How do you grip a surface made largely of small, polar side chains? This site, on a carboxypeptidase-like regulatory domain-containing protein from Nocardiopsaceae, combines strands bearing serine, asparagine and glutamine with loops rich in acids, proline and glycine. A binder must find some packing here while replacing the hydrogen bonds to water that it takes away.

The target: MTAITGTVYDSSGQPVEGVNIQWSSNEDPPVSSHERGSRTIDDGSYRLVLHRGSWDVHGTKDGTGTEVETVVLGADDAVVDLHFP

The starting binder, an antibody Fv: VH: QVQLVQSGSELKKPGASVKVSCKASGYTFTEYGINWVRQAPGQGLEWMGWINTYTGTPTYAQGFTGRFVFSLDTSVSTAYLQISSLKAEDTAVYYCARDFVAGHGWGPSWHGMDVWGQGTTVTVSS VL: DIQMTQSPSTLSASVGDRVTITCRASQSIYKYLAWYQQKPGKAPKLLIYKASNLQSGVPSRFSGSGSGTEFTLTISSLQPDDFATYYCQQLFVWSTTFGQGTKLEIK

Predicted complex (target, then binder):
Amino acid sequence: MTAITGTVYDSSGQPVEGVNIQWSSNEDPPVSSHERGSRTIDDGSYRLVLHRGSWDVHGTKDGTGTEVETVVLGADDAVVDLHFP
Amino acid sequence: QVQLVQSGSELKKPGASVKVSCKASGYTFTEYGINWVRQAPGQGLEWMGWINTYTGTPTYAQGFTGRFVFSLDTSVSTAYLQISSLKAEDTAVYYCARDFVAGHGWGPSWHGMDVWGQGTTVTVSS
Amino acid sequence: DIQMTQSPSTLSASVGDRVTITCRASQSIYKYLAWYQQKPGKAPKLLIYKASNLQSGVPSRFSGSGSGTEFTLTISSLQPDDFATYYCQQLFVWSTTFGQGTKLEIK
Repeated sequence: MTAITGTVYDSSGQPVEGVNIQWSSNEDPPVSSHERGSRTIDDGSYRLVLHRGSWDVHGTKDGTGTEVETVVLGADDAVVDLHFP
Repeated sequence: QVQLVQSGSELKKPGASVKVSCKASGYTFTEYGINWVRQAPGQGLEWMGWINTYTGTPTYAQGFTGRFVFSLDTSVSTAYLQISSLKAEDTAVYYCARDFVAGHGWGPSWHGMDVWGQGTTVTVSS
Repeated sequence: DIQMTQSPSTLSASVGDRVTITCRASQSIYKYLAWYQQKPGKAPKLLIYKASNLQSGVPSRFSGSGSGTEFTLTISSLQPDDFATYYCQQLFVWSTTFGQGTKLEIK
């Protein structure tokens, strides 16, 4: 299991607290996860621990979402920043 | 076999309360989120919300933040929907449905719902 | 909320026909769309996840396509068992929403 970390930014480039992090397996069939939830803290950062493989990740807050980022999670942790449009 | 079995149909008067149960079997209950979906007679599907079965934290769709309460009893692998102060417009079939893949975020799985209960008809009439 | 609009509302077809059902989103949902089949008196059944992936046990005559705001469900050769109501669902944001449904009837 490896981690995805990063920061969520608003359209003006400022970090956003309280963003719910959503993830989805790109495998067929999709891979389940043990992760129970991830939300950005006061500096806009988040951490998400997943199995290796391909994942889509995005953030949601107040009924809107960031762009979706695809990451192939290997042996090393990955950094994925997310941006509200 | 993975299944969700709901409690039987209910006939209620306006102002009463109802509690619908949804008992899971064939899988680890706390690993998969549970959705509640309403279908009024002759109408389409309406997502009511979702409950994180690991933390017990519910999330309600807009319009379901008042009289509707989701809860769990993990000792018997069961989710509950309670509706208070019943109104005639609450007449519907109520479904529970499990997230397709295990793992909880702050809402339902992006893959949809693969296992559904049989539905519980709640009829509210004077 | 993201609004999902299905067309047509009702479709009449014959066994053996190729049919398509369209679902449009009010904003991009990327590929995060599911299709369900529902027969009268029964719970919905998941057919397709993430726009184009066929759920286990679903006949191969069903297929899905699309991304962004426009999606289609196709039945390549309609069978008697396929007369039902079909729903799309966006799963891009946690406040997921269904389309209003498309009733597929025998001609």

HC and LC mark the binder's heavy and light chains, each numbered sequentially rather than by an antibody convention. Every structure and every effect on binding here comes from computation, not experiment. Each mutant is compared with the parent, the best design so far.

## Mutant 1: LC Y30W

Q: LC Y30, in CDR-L1, packs against target V68. Does Y30W strengthen predicted binding?

A: No, it stays about the same. Tryptophan keeps V68 and also reaches target E67, but the extra surface seems to add little. The parent stays.

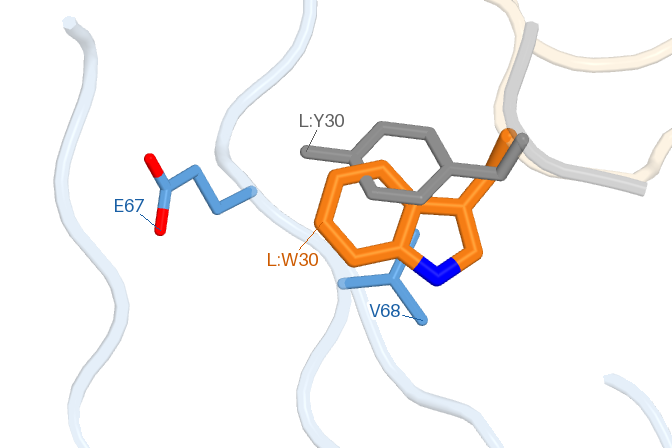
LC Y30W beside target E67 and V68, with the old side chain gray, the new one orange and target residues blue. The close-ups each come from a single predicted structure, whose polar contacts are dashed; some don't hold up in repeat predictions, and the text doesn't count them.

## Mutant 2: HC Y54G

Q: HC Y54, in CDR-H2, lies against target R36. Will the target be bound less tightly in the model after Y54G?

A: No, about equally tightly, and the parent stays. Glycine only grazes R36, but the backbone of HC T30 gains a hydrogen bond to it, which may offset the missing ring.

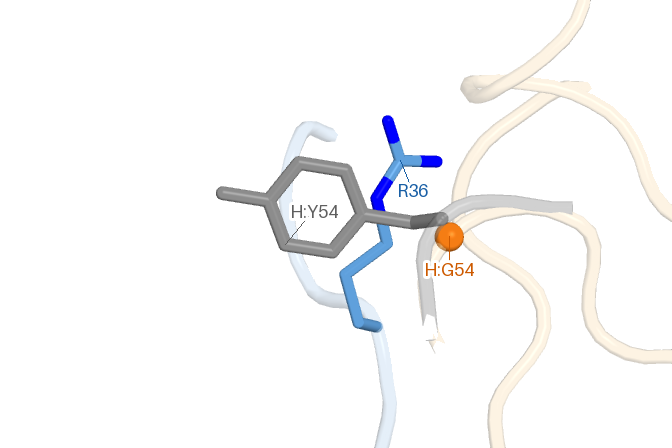
HC Y54G with target R36.

## Mutant 3: HC W106N and LC Y32F

Q: HC W106, in CDR-H3, covers target N20, G37, S38 and R39 and hydrogen-bonds to the S38 backbone. LC Y32 packs against target D56 and V68 and hydrogen-bonds to D56. My colleague expects W106N with Y32F to bind more poorly. Do the predictions agree?

A: No, the mutant is predicted to bind more strongly and becomes the parent. N106 retains only the N20 contact, while F32 keeps its packing without the hydrogen bond. A small amide may suit the polar patch better than an indole, but neither change can be credited alone.

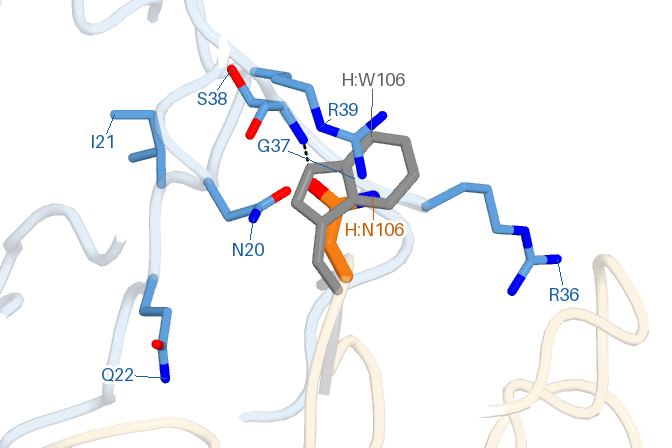
HC W106N with target N20, S38, R39 and their neighbors.

## Mutant 4: LC Y49V

Q: LC Y49, a framework residue, hydrogen-bonds to target D28 and rests on P30. After Y49V, how well is the binder expected to bind?

A: Far less well, so the parent stays. No reliable pose emerges. Valine has neither a hydroxyl for the acid nor a flat face for the proline, and losing both probably loosens the hold on this loop.

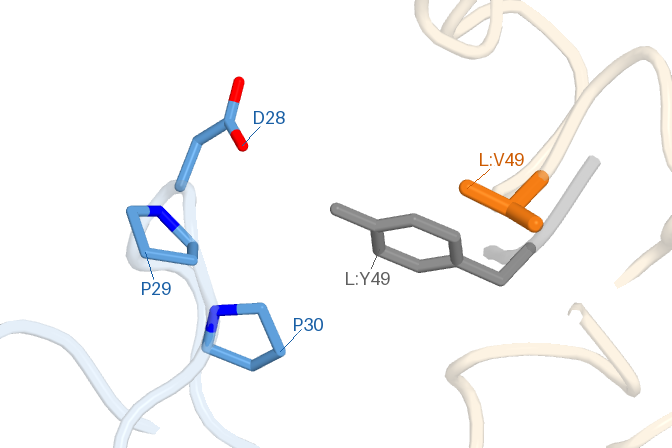
LC Y49V beside target D28, P29 and P30.

## Mutant 5: HC N106S and LC K50Y

Q: HC N106 touches target N20. LC K50, in CDR-L2, hydrogen-bonds to target S24, N26 and the S25 backbone, and forms a salt bridge with D56. How does N106S with K50Y change predicted affinity?

A: It lowers it sharply, and the parent stays. The model cannot place this mutant with confidence. Losing lysine's charge and polar network is the likelier cause, though N106S may contribute.

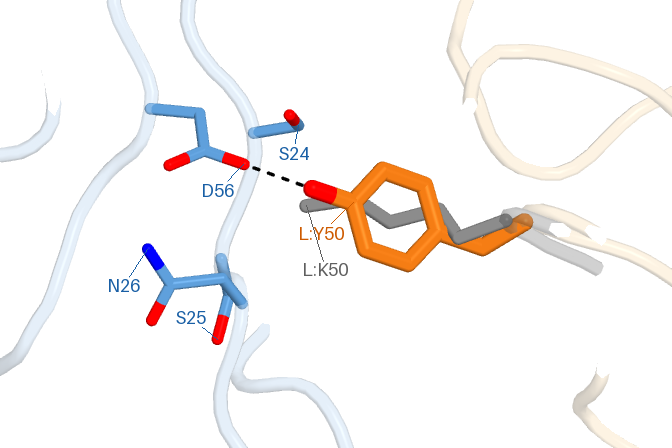
LC K50Y with target S24, S25, N26 and D56.

## Mutant 6: LC K50P and F92L

Q: LC K50 holds that same network. LC F92, in CDR-L3, packs against target H58 and G65, and its backbone hydrogen-bonds to H58. Does K50P with F92L strengthen predicted binding?

A: No, it gets much weaker, with no dependable pose, and the parent stays. Proline cannot supply lysine's bonds, and leucine lacks a ring to lay against H58. Either loss could be responsible.

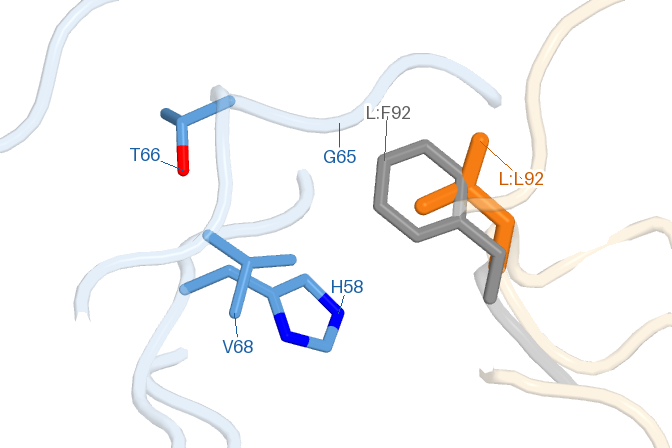
LC F92L with target H58, G65, T66 and V68.

## Mutant 7: HC W110Y

Q: HC W110, in CDR-H3, packs against target Q22, S24 and H58. Is the target predicted to be bound less tightly after W110Y?

A: No, about equally tightly. Tyrosine touches and hydrogen-bonds to Q22, while LC F32 gains contact with H58. These gains may balance the lost packing, and the parent stays.

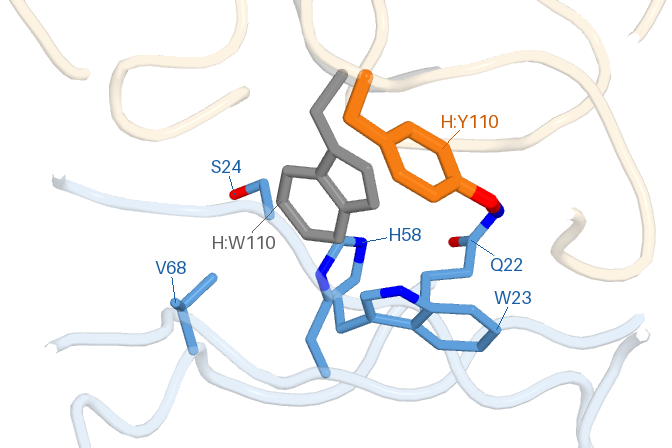
HC W110Y with target Q22, S24, H58 and nearby residues.

## Mutant 8: HC G103R

Q: HC G103, in CDR-H3, makes a backbone-to-backbone hydrogen bond with target S33. Is my colleague right to expect poorer binding from G103R?

A: No, predicted binding is comparable, and the parent stays. Arginine only brushes target W23 and S33, and the backbone bond disappears. HC V101 gains packing against target S32, perhaps compensating.

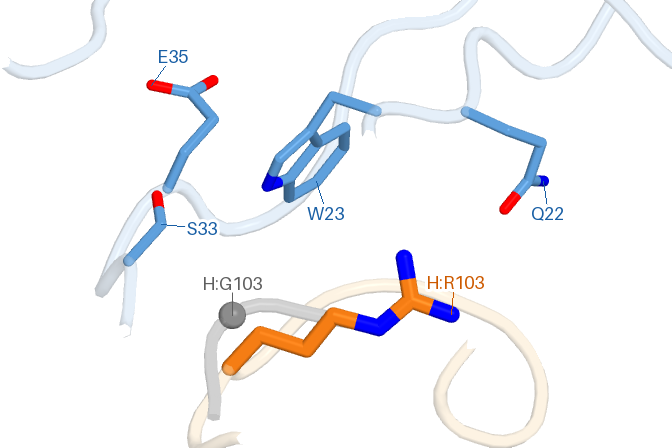
HC G103R with target Q22, W23, S33 and E35.

## Mutant 9: HC G105L

Q: HC G105, in CDR-H3, makes only glancing contact with target W23, R36 and G37. After G105L, how well does the modelled binder bind?

A: About as well as before. Leucine packs against W23, and HC V101 again meets target S32. There seems to be room for a side chain but little reward for it, so the parent stays.

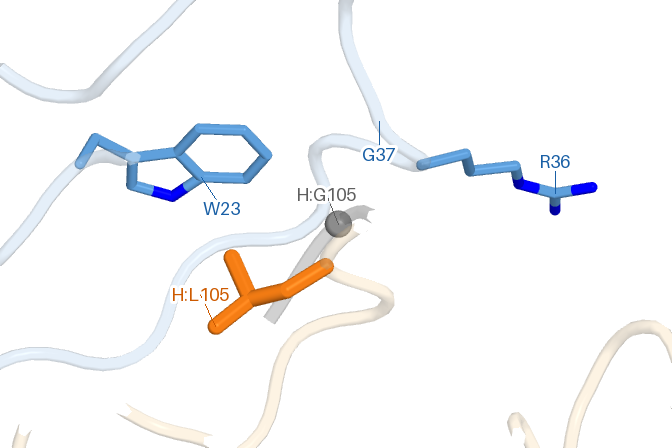
HC G105L with target W23, R36 and G37.

## Mutant 10: LC Y30K

Q: In this parent, LC Y30 lies against target E67 and V68. How does Y30K change predicted affinity?

A: It lowers it, and the parent stays. The pose becomes uncertain. Although lysine could in principle pair with E67, a flexible charged chain probably covers V68 less well than a ring.

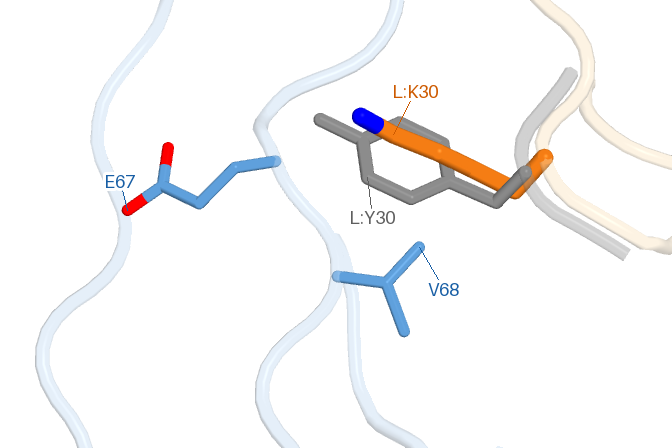
LC Y30K beside target E67 and V68.

## Mutant 11: HC W110Q

Q: HC W110 still spans target Q22, S24 and H58. Does W110Q strengthen predicted binding?

A: Yes, greatly, and this mutant becomes the parent. Glutamine hydrogen-bonds to H58 and LC F32 packs against that histidine, although HC H111 loses its hydrogen bond to target S24. Tyrosine allowed the same F32 contact with no predicted gain, so the advantage probably lies in a slim amide that fits these polar strands and bonds to H58.

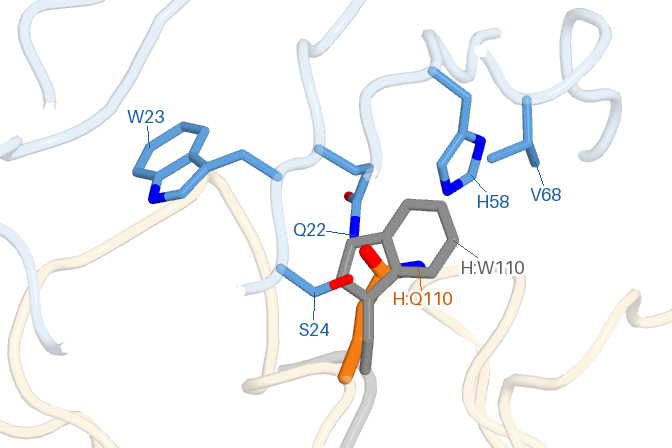
HC W110Q with target Q22, S24, H58 and nearby residues.

## Mutant 12: HC N52P

Q: HC N52, in CDR-H2, only skims target R36. Will the target be bound less tightly in the model after N52P?

A: Yes, much less tightly, so the parent stays. Proline makes no lasting target contact, and the interface shifts. HC Y54 moves from target R36 to H34, HC V101 leaves P30, and HC A102 loses its backbone bond to S32, against which HC Y32 and F100 now pack. Proline may distort CDR-H2 and disturb the neighboring loops.

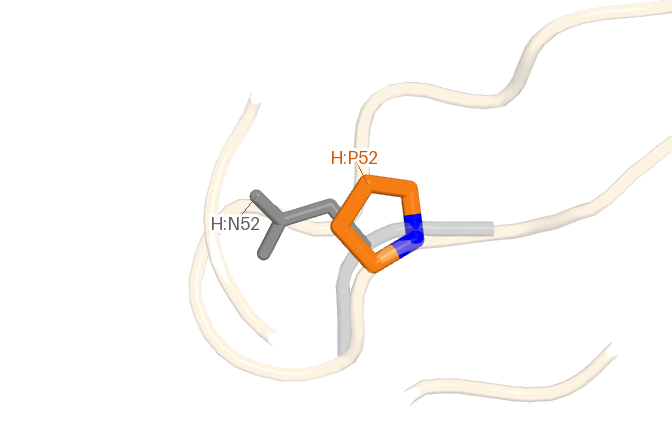
HC N52P, with the old binder laid onto the new pose and no target residue close enough to draw.

## Mutant 13: HC T30R and LC Y49L

Q: HC T30, in CDR-H1, grazes target R36, while LC Y49 holds D28 and P30. My colleague thinks T30R with Y49L will bind more poorly. What do the predictions say?

A: They agree, by a wide margin, and the parent stays. Neither new residue keeps a steady target contact. Despite gains by HC H111 and LC V93, HC A102 loses its bond to target S32 and LC F32 leaves H58. The Y49V result makes the missing tyrosine a likely cause, though placing arginine near R36 could also hurt.

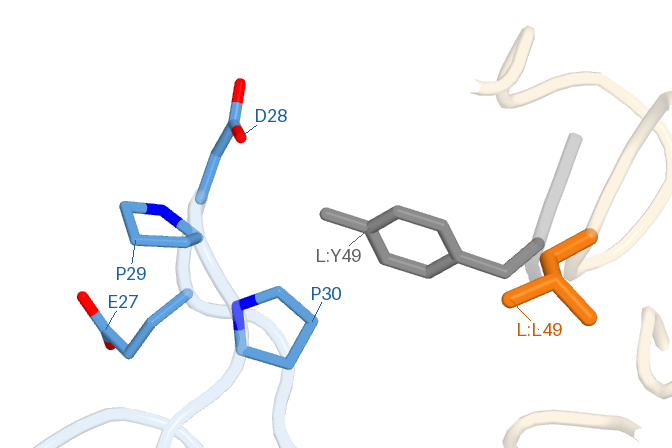
LC Y49L beside target E27, D28, P29 and P30.

## Mutant 14: HC G103S and H104L

Q: HC G103 pairs with the backbone of target S33. HC H104 pairs with those of E35 and G37 and packs against R36. After G103S with H104L, how well is the binder expected to bind?

A: About as well as before, and the parent stays. Serine hydrogen-bonds to target W23, while leucine just brushes E35 and R36. The contacts do not readily explain why losing the backbone pairing costs so little.

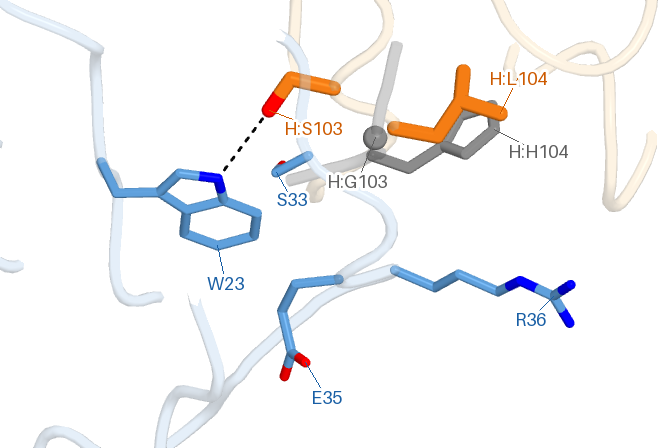
HC G103S and H104L with target W23, S33, E35 and R36.

## Mutant 15: LC F92N

Q: LC F92 packs against target H58 and hydrogen-bonds to it through the backbone. How does F92N change predicted affinity?

A: It lowers it, so the parent stays. Asparagine hardly reaches target Q22 or H58, and the hydrogen bond is gone. The ring probably both covers the histidine and keeps the backbone in position.

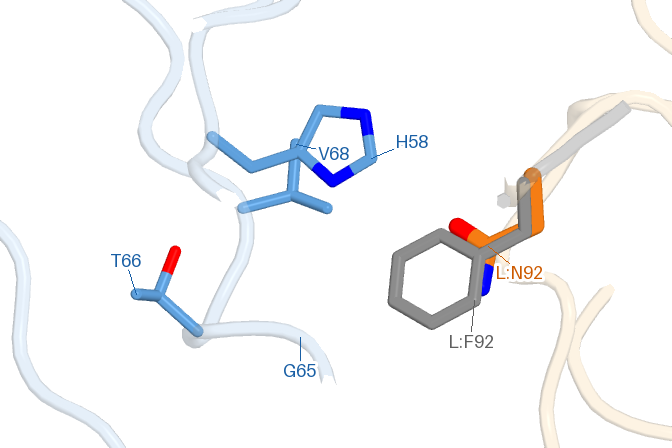
LC F92N with target H58, G65, T66 and V68.

## Mutant 16: LC K31R

Q: LC K31, in CDR-L1, hydrogen-bonds to target N26 and forms a salt bridge with D56. Does K31R strengthen predicted binding?

A: No, it stays about the same, and the parent is kept. Arginine preserves both interactions, though LC K50 loses its bond to the target S25 backbone. Either positive side chain seems to serve.

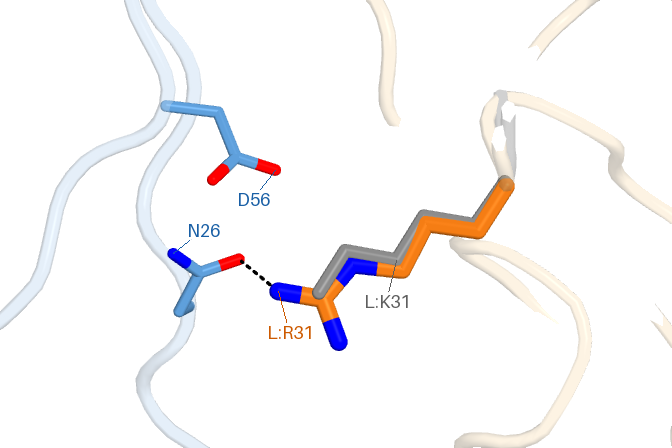
LC K31R with target N26 and D56.

## Mutant 17: LC W94P

Q: LC W94, in CDR-L3, lightly touches target N20, Q22 and T60. Is the target predicted to be bound less tightly after W94P?

A: No, more tightly, and this mutant becomes the parent. Proline packs against Q22 and T60, and HC V101 gains contact with target S32. The compact ring may sit closer to the strands than tryptophan can, while also stiffening the loop.

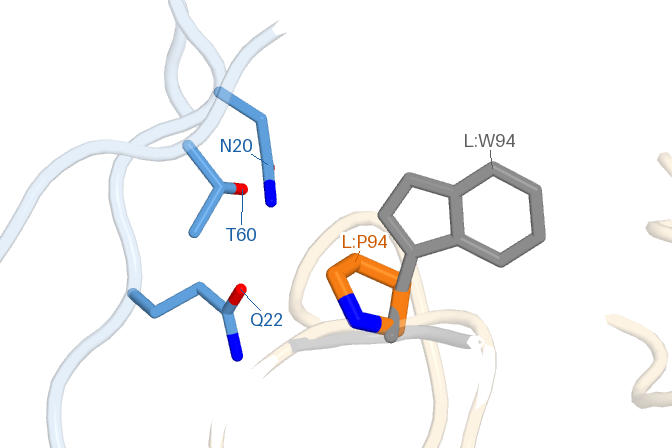
LC W94P with target N20, Q22 and T60.

## Mutant 18: LC Y30H

Q: LC Y30 rests on target V68. Is my colleague right to expect Y30H to bind more poorly?

A: No, predicted binding is comparable, and the parent stays. Histidine keeps the V68 contact. Taken with the tryptophan and lysine mutants, this suggests that having a ring matters more than its size.

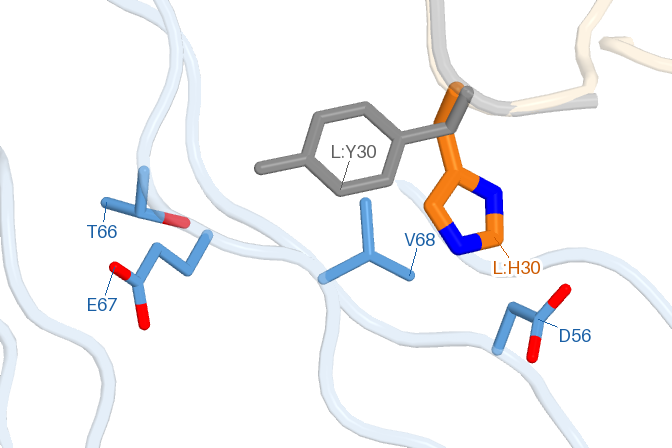
LC Y30H with target D56, T66, E67 and V68.

## What this target wants

The best design is mutant 17, which carries HC W106N and W110Q with LC Y32F and W94P. It has a confidently modelled interface and is predicted to bind far better than the starting antibody.

Its sequence: VH: QVQLVQSGSELKKPGASVKVSCKASGYTFTEYGINWVRQAPGQGLEWMGWINTYTGTPTYAQGFTGRFVFSLDTSVSTAYLQISSLKAEDTAVYYCARDFVAGHGNGPSQHGMDVWGQGTTVTVSS VL: DIQMTQSPSTLSASVGDRVTITCRASQSIYKFLAWYQQKPGKAPKLLIYKASNLQSGVPSRFSGSGSGTEFTLTISSLQPDDFATYYCQQLFVPSTTFGQGTKLEIK

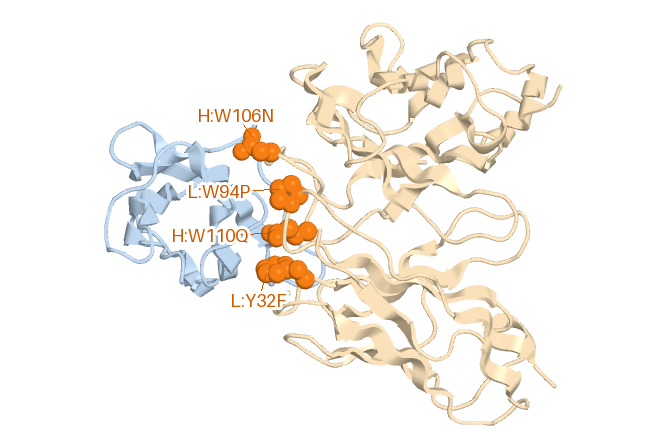
The final complex, with the target pale blue, the binder pale orange and side chains that differ from the start as orange spheres.

The predictions favor compact side chains against the target's polar strands: glutamine at HC 110 for H58, and proline at LC 94 for Q22 and T60. Asparagine at HC 106, which in the final model hydrogen-bonds to target N20 and the S38 backbone, fits this pattern, though its gain is shared with LC F32. All three replace tryptophan.

They favor rings elsewhere: tyrosine at LC 49 for target D28 and P30, phenylalanine at LC 92 for H58, and an aromatic at LC 30 for V68. Positive side chains at LC 31 and 50 meet target N26 and D56, although K50 is only ever changed alongside another residue.

HC 100 to 104 follow the target loop from P30 to G37, partly through backbone bonds. Positions 103 to 105 tolerate the changes tried, as does HC 54, with no predicted gain. The models argue against proline at HC 52, against trading the rings at LC 30, 49 and 92 for the non-aromatic residues tried, and, more tentatively, against giving up LC K50.